# Mutating a minibinder against UPF0235 protein Metev_0115

The target is UPF0235 protein Metev_0115, from Methanosarcinaceae.

Target sequence: MSLEDAVRKSDNLVVIDISVTPNSKTINVPDNYNQWRNRIEVKLTQKAESGKANNQLIENFSEFFGVNKSSIKITSGEKSSQKSVSVKGLSYDDAVSILKSGLNDLNDL

Starting binder: SAVDRRIERLERDIRILQKKLRAARELQADEPSPATEAEIRALRRGIYAKLQALRAALRERRQ

Structure prediction before any mutation:
């Protein structure tokens, strides 16, 4: 499996499968690609309660992709570490290219 | 082409900033400080700006 398989095109949006580690010491969005789980790994500093980690996730993906926060929704796994996030107004090719560039310094390509 | 060279420069610049960010994150995890936290925020903002330029350049190349 490769990073391309963690991203799906759906109508006018893309869906990205992720794995969230809350309560971390730093914000890493994205952090890594996990080929065994086929998920983009993400570290957040907020605790996984009352939607704080979910809000931090949306904010940081908004900044990473350069889209409005309203373009980003959690579409699956809202109360789970294994989530799916949709991004409107972002093409599949752009999403994959930006994610690859955002992870290239990890020497896992 | 000019757009291809711009993409290459942006990818290189992002890679350099990401190496610095990784080092700053390791330092913050080992010896937390407000100065390191501020540096992490600045590196992230710089990376995000270059990612937006990269997205624009990729769209330009496709046209």
């Amino acid at each position: 499996m490769s990073l391309e398989d963690a991203v799906r095109k759906s109508d006018n949006l893309v869906v990205i499968d992720i794995s969230v580690t809350p309560n971390s010491k730093t914000i890493n969005v994205p952090d890594n690609y996990n080929q065994w789980r086929n998920r983009i790994e993400v570290k957040l500093t907020q605790k996984a309660e009352s939607g704080k980690a979910n809000n931090q996730l949306i904010e940081n993906f908004s900044e990473f992709f350069g889209v409005n926060k309203s373009s980003i929704k959690i579409t699956s796994g809202e109360k789970s570490s294994q989530k799916s996030v949709s991004v409107k107004g972002l093409s599949y090719d752009d999403a994959v290219s930006i994610l690859k560039s955002g992870l290239n310094d990890l020497n896992d390509l | 082409s000019a757009v291809d060279r711009r993409i290459e420069r942006l990818e290189r610049d992002i890679r350099i900033l990401q190496k610095k960010l990784r080092a700053a994150r390791e330092l913050q995890a080992d010896e937390p400080s407000p100065a390191t936290e501020a540096e992490i925020r600045a590196l992230r903002r710089g990376i995000y700006a270059k990612l937006q330029a990269l997205r624009a350049a990729l769209r330009e190349r496709r046209q």

All structures here are computer models, and the effects on binding are predicted from them, not measured.

## Round 1: R44->Q

The binder bearing R44->Q is predicted to engage the target less tightly than its parent, the best design so far. In the binder's second helix, R44 packs against target I27 and hydrogen-bonds to N60. The mutant has no reliable pose, but glutamine may lack the reach or charge needed here.

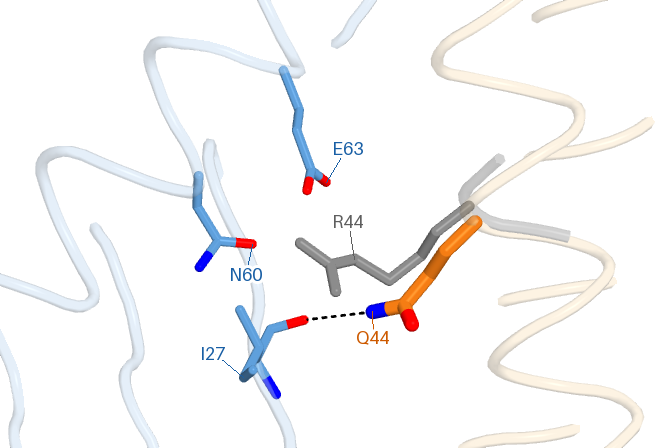
R44->Q near target I27, N60 and E63, with the old side chain gray, the new one orange and target residues blue. Only one of the repeated predictions is pictured each time, with dashes for its possible hydrogen bonds; the text counts only contacts that most of the models share.

## Round 2: R25->M and Y48->D

After R25->M and Y48->D, predicted affinity is far lower. Binder R25, in the first helix, hydrogen-bonds to target N28 and the I27 backbone, while Y48, in the second, rests on target E63 and F64. No dependable pose emerges. Methionine cannot replace those bonds, and aspartate could repel E63, so either may be responsible.

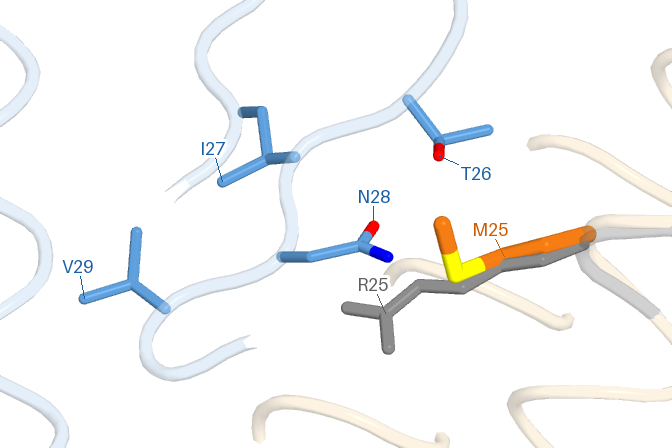
R25->M overlaid on the parent's pose, beside target T26 to V29.

## Round 3: R22->Y

Scoring places R22->Y about level with the parent in predicted binding. Binder R22 forms a salt bridge and a hydrogen bond with target D105, whereas tyrosine finds no lasting contact. Binder Q52 also loses its packing on target G66. The salt bridge appears dispensable in this pose, and the parent stays.

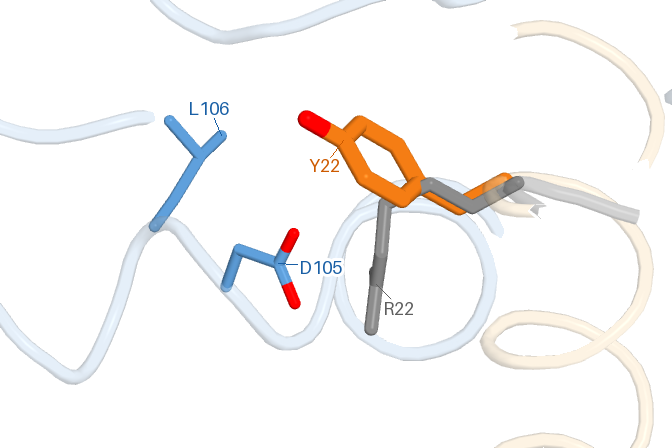
R22->Y beside target D105 and L106.

## Round 4: R44->V and Q52->R

With R44->V and Q52->R, the binder is expected to hold the target far less tightly. Valine cannot reproduce R44's hydrogen bond to target N60, and a longer arginine may not fit where Q52 bonds to the backbone of target F64 and F65. The mutant's placement is uncertain, and the two effects cannot be separated.

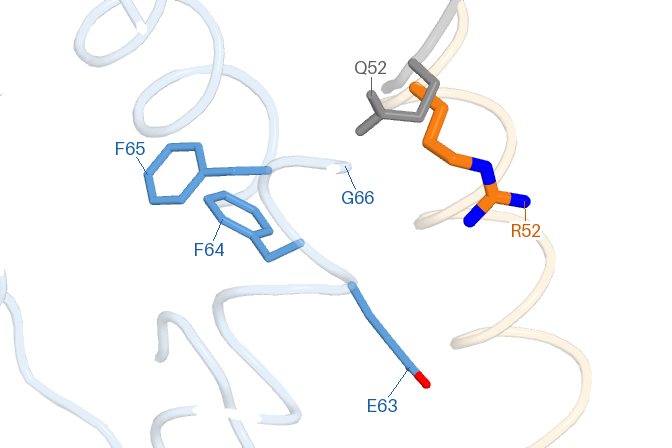
Q52->R beside target E63 to G66.

## Round 5: R55->W

After R55->W, computed affinity falls steeply. From the second helix, R55 hydrogen-bonds to the target backbone at F65 and G89, pairs with D94 and lies against I98. The mutant cannot be placed reliably, plausibly because a bulky, neutral ring cannot sustain this polar network.

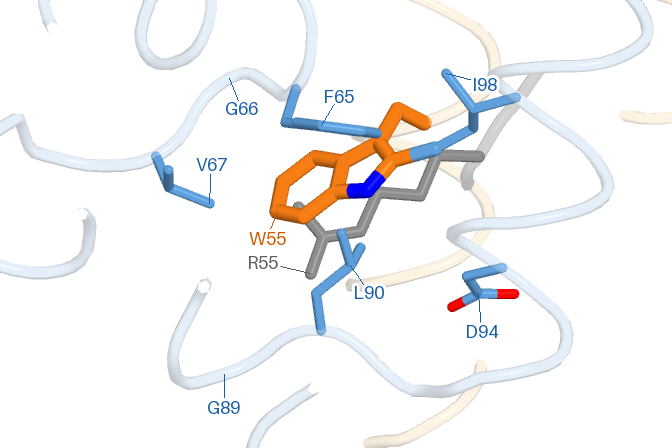
R55->W among target residues including F65, G89, D94 and I98.

## Round 6: Q18->K and L51->Q

Predicted binding for Q18->K with L51->Q ranks far below the parent's. Binder Q18 hydrogen-bonds to the backbone of target S101 and G102, and L51 packs against target F64 and S101. Both mutations alter the chemistry facing this patch, but the pair yields no trustworthy pose to show which does the harm.

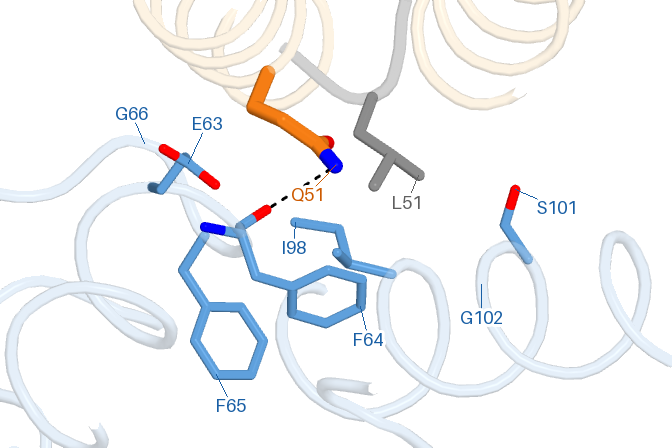
L51->Q near target F64, F65, I98 and S101.

## Round 7: R25->H and R44->Y

The binder bearing R25->H and R44->Y is predicted to engage the target much more weakly. Both arginines reach target I27, with R25 also bonding to N28 and R44 to N60. The new pose is unresolved, though rigid rings may be poor substitutes for long, flexible hydrogen-bond donors.

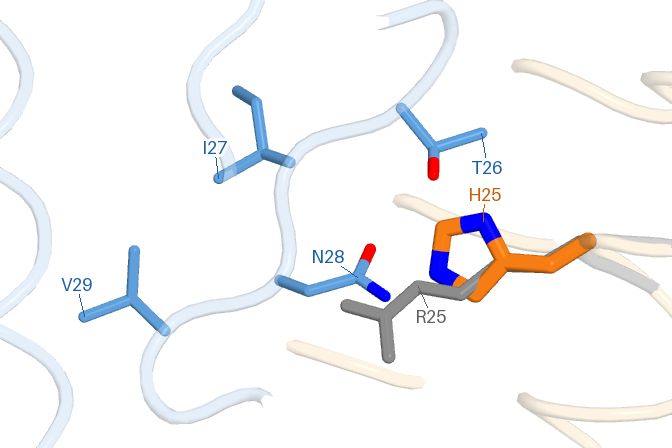
R25->H overlaid on the parent's pose, beside target T26 to V29.

## Round 8: Q18->A

After Q18->A, modelled affinity is lower. Alanine removes the amide that bonds to the backbone of target S101 and G102. No convincing pose remains, suggesting that this first-helix glutamine helps seat the binder.

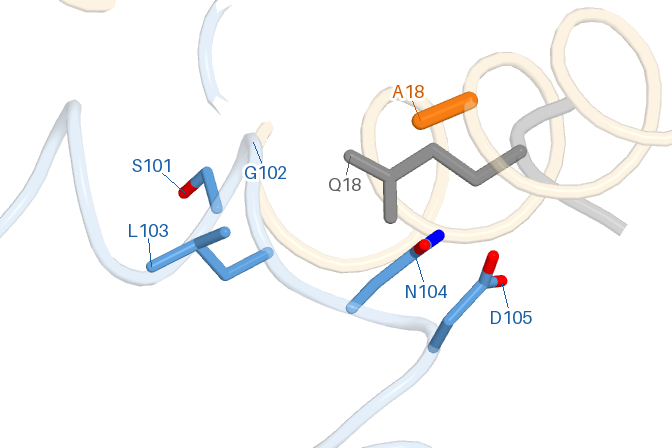
Q18->A beside target S101 to D105.

## Round 9: A29->Q

Scoring puts A29->Q above the parent in predicted binding. Alanine, late in the binder's first helix, has no persistent target contact, but glutamine reaches target K25. Binder L51 also gains packing on target I98. The longer side chain probably extends the edge of the interface, and this mutant becomes the parent.

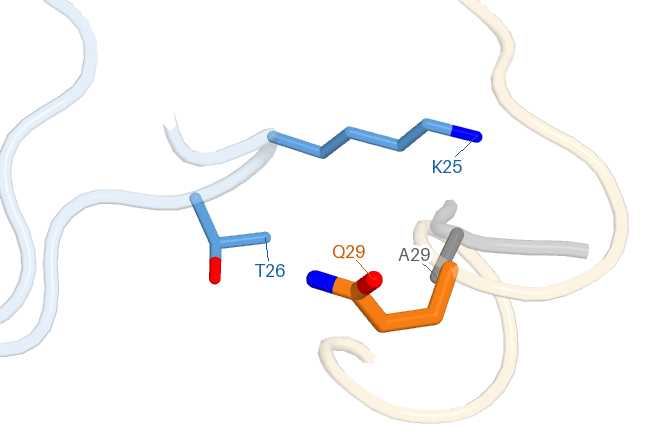
A29->Q beside target K25 and T26.

## Round 10: Y48->H and L51->V

The binder carrying Y48->H and L51->V is predicted to grip the target more tightly. Y48 packs against target E63 and F64, but histidine keeps no stable contact. L51 presses on target F64, I98 and S101, while valine only grazes F64, F65, G66 and I98.

The binder also shifts. Its E11 gains a hydrogen bond to target S97, I14 settles on S101, and R22 bonds to the G102 backbone. Meanwhile, binder Q18 loses its bonds to target S101 and G102, and R25 its bond to N28. Smaller side chains may allow a better overall seating, though neither mutation can be credited alone. Both are carried forward.

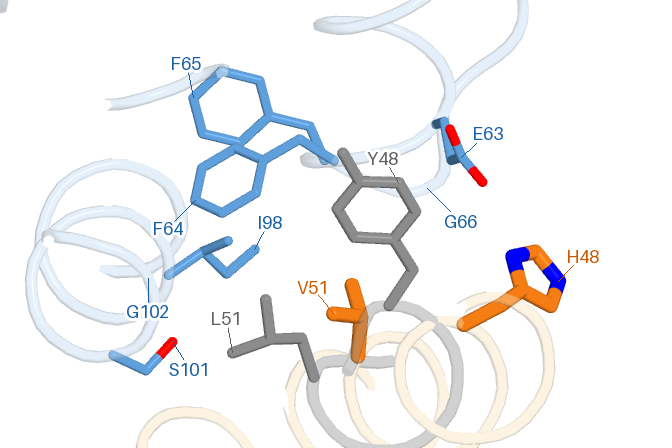
Y48->H and L51->V near target E63 to G66, I98 and S101.

## Round 11: V51->I

After V51->I, predicted affinity drops. Isoleucine, like valine, only brushes target F64, F65 and I98, and it trades G66 for S101. These faint contacts explain little, although the added bulk may hinder close approach. Valine stays.

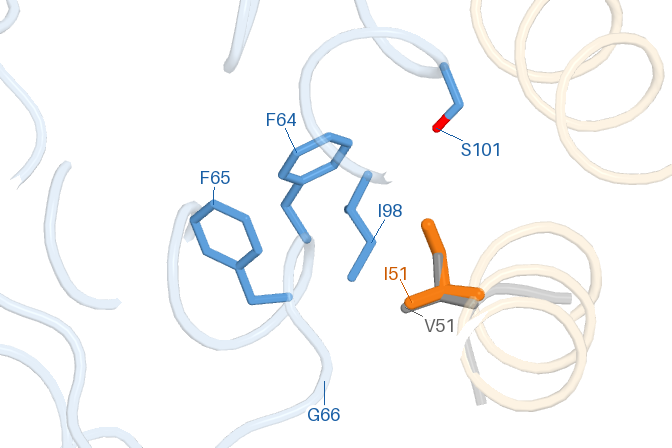
V51->I near target F64, F65, G66, I98 and S101.

## Round 12: L58->V

Computed binding for L58->V falls far below the parent's. Binder L58, late in the second helix, packs against target D94, and the mutant has no credible pose. Valine is shorter and less comfortable in a helix, so it may cost both contact and local stability.

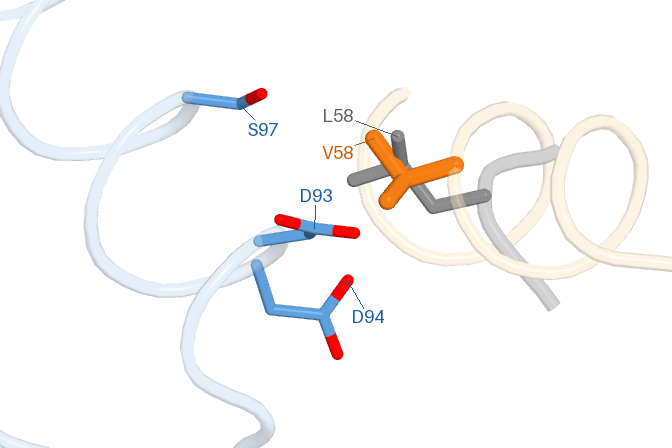
L58->V near target D93, D94 and S97.

## Round 13: I14->M and R44->Y

With I14->M and R44->Y, the binder is modelled to engage less tightly. Methionine keeps I14's packing on target S101. R44 now has a salt bridge to target E63, which tyrosine replaces with packing alone. Elsewhere, binder R55 gains a salt bridge to target D94, and R25 loses contact with T26. The lost charge at 44 is a plausible cause, but is not isolated.

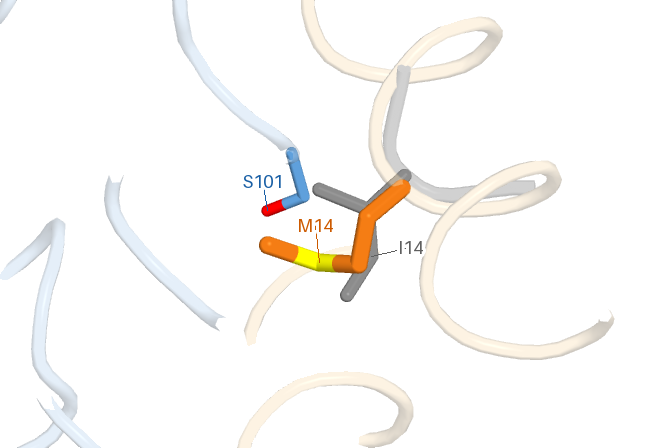
I14->M beside target S101.

## Round 14: V51->S

After V51->S, predicted affinity is far higher. Where valine merely skims the target, serine hydrogen-bonds to the F64 backbone and packs against F65. This site appears to suit a small hydroxyl-bearing residue better than a hydrophobic one.

Other contacts rearrange too. Binder Q18 gains packing on target F64, R22 bonds to the P30 backbone, and R25 bonds to N60. Hydrogen bonds are lost from binder R22 to target N104, R25 to I27, and Q52 to G66. This mutant becomes the parent.

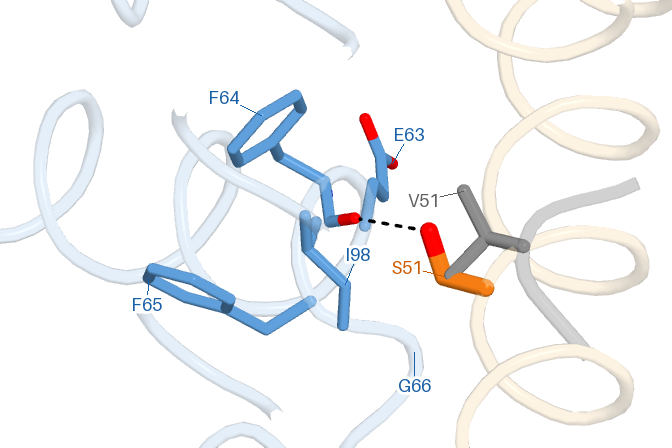
V51->S near target E63 to G66 and I98.

## Round 15: R15->I and R22->S

Scoring leaves R15->I with R22->S far below the parent in predicted binding. Binder R15 only grazes target S101, but R22 now packs on target N28 and N104 and bonds to the P30 and G102 backbones. The mutant has no reliable pose. Losing R22 is the likelier cause despite round 3, since its contacts have changed, but the pairing leaves this unproven.

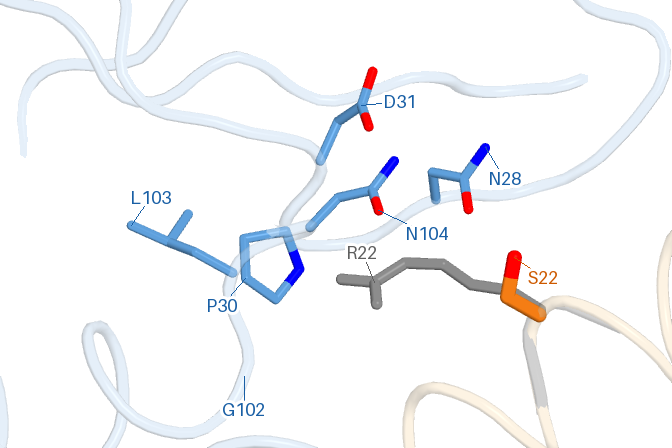
R22->S overlaid on the parent's pose, near target N28, P30, G102 and N104.

## Round 16: R62->K

The binder bearing R62->K is expected to engage about as tightly as the parent. Near the binder's C-terminus, R62 hydrogen-bonds to target S91 and pairs with D94, whereas lysine pairs with D93. Either positive side chain seems to suit this acidic patch, and arginine stays.

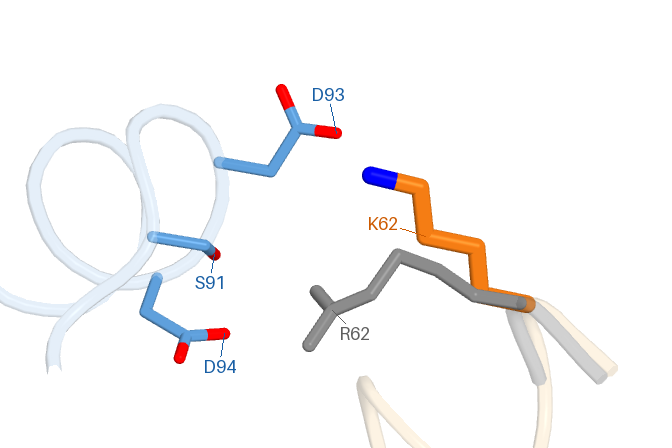
R62->K near target S91, D93 and D94.

## Round 17: E11->R and R15->P

After E11->R and R15->P, computed affinity is much lower. Binder E11 hydrogen-bonds to target S97, while R15 makes only slight contact with S101. The mutant's placement is uncertain. Proline could disrupt the first helix, and the charge reversal could spoil the S97 bond.

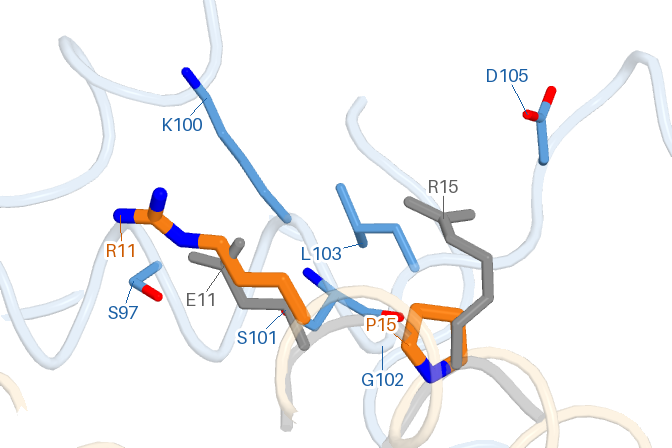
E11->R and R15->P overlaid on the parent's pose, near target S97, K100 and S101.

## Round 18: L54->Y

Predicted binding for L54->Y ranks far below the parent's. In the second helix, L54 makes hydrophobic contact with target I98. Tyrosine yields no dependable pose, perhaps because its ring is too large for the space.

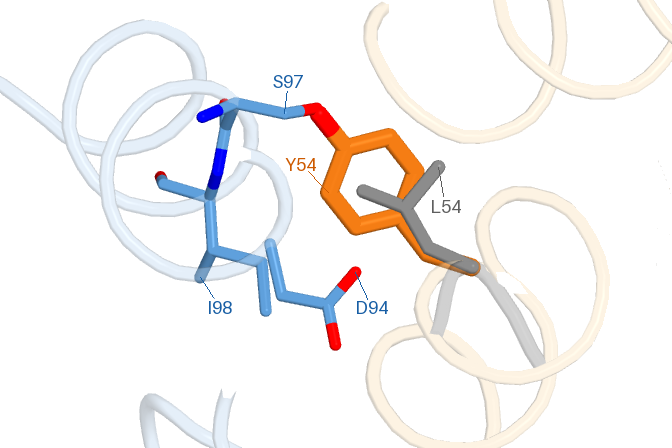
L54->Y overlaid on the parent's pose, near target D94, S97 and I98.

## The resulting design

The best design comes from round 14 and combines A29->Q, Y48->H and L51->S. It is predicted to bind far better than the starting design, with a confidently modelled interface.

Final binder: SAVDRRIERLERDIRILQKKLRAARELQQDEPSPATEAEIRALRRGIHAKSQALRAALRERRQ

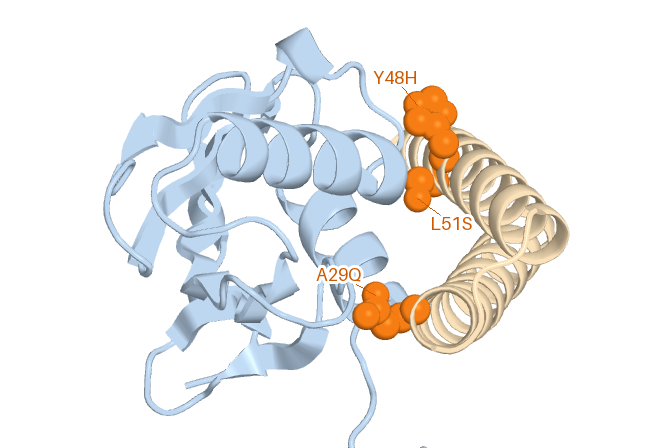
The final complex, with the target pale blue, the binder pale orange and side chains that differ from the start as orange spheres.

## What the target wants

The predictions favor a second helix seated closely against target E63 to G66 and I98. Binder position 51 does best with a small hydrogen-bonding residue, serine, facing the F64 backbone. Beside it, H48 packs on target E63 and G66 in the final model, though its contribution is never isolated. Leucines at binder positions 54 and 58 supply packing on target I98 and D94.

Around this center, the models favor long, positive side chains: binder R44 toward target E59 and E63, R55 toward D94 and the G66 and G89 backbones, and arginine or lysine at 62 toward D93 and D94. On the first helix, they support keeping E11, I14, Q18, R22 and R25, although much of that evidence comes from paired mutations. Glutamine is preferred to alanine at 29, even though its K25 contact is not evident in the final model.

The predictions argue against added bulk at binder positions 51 and 54, a shorter side chain at 18 or 58, neutral replacements for R44 or R55, and probably proline within a helix. They also favor rechecking contacts after each gain, because a residue that seems dispensable in one pose may matter in the next.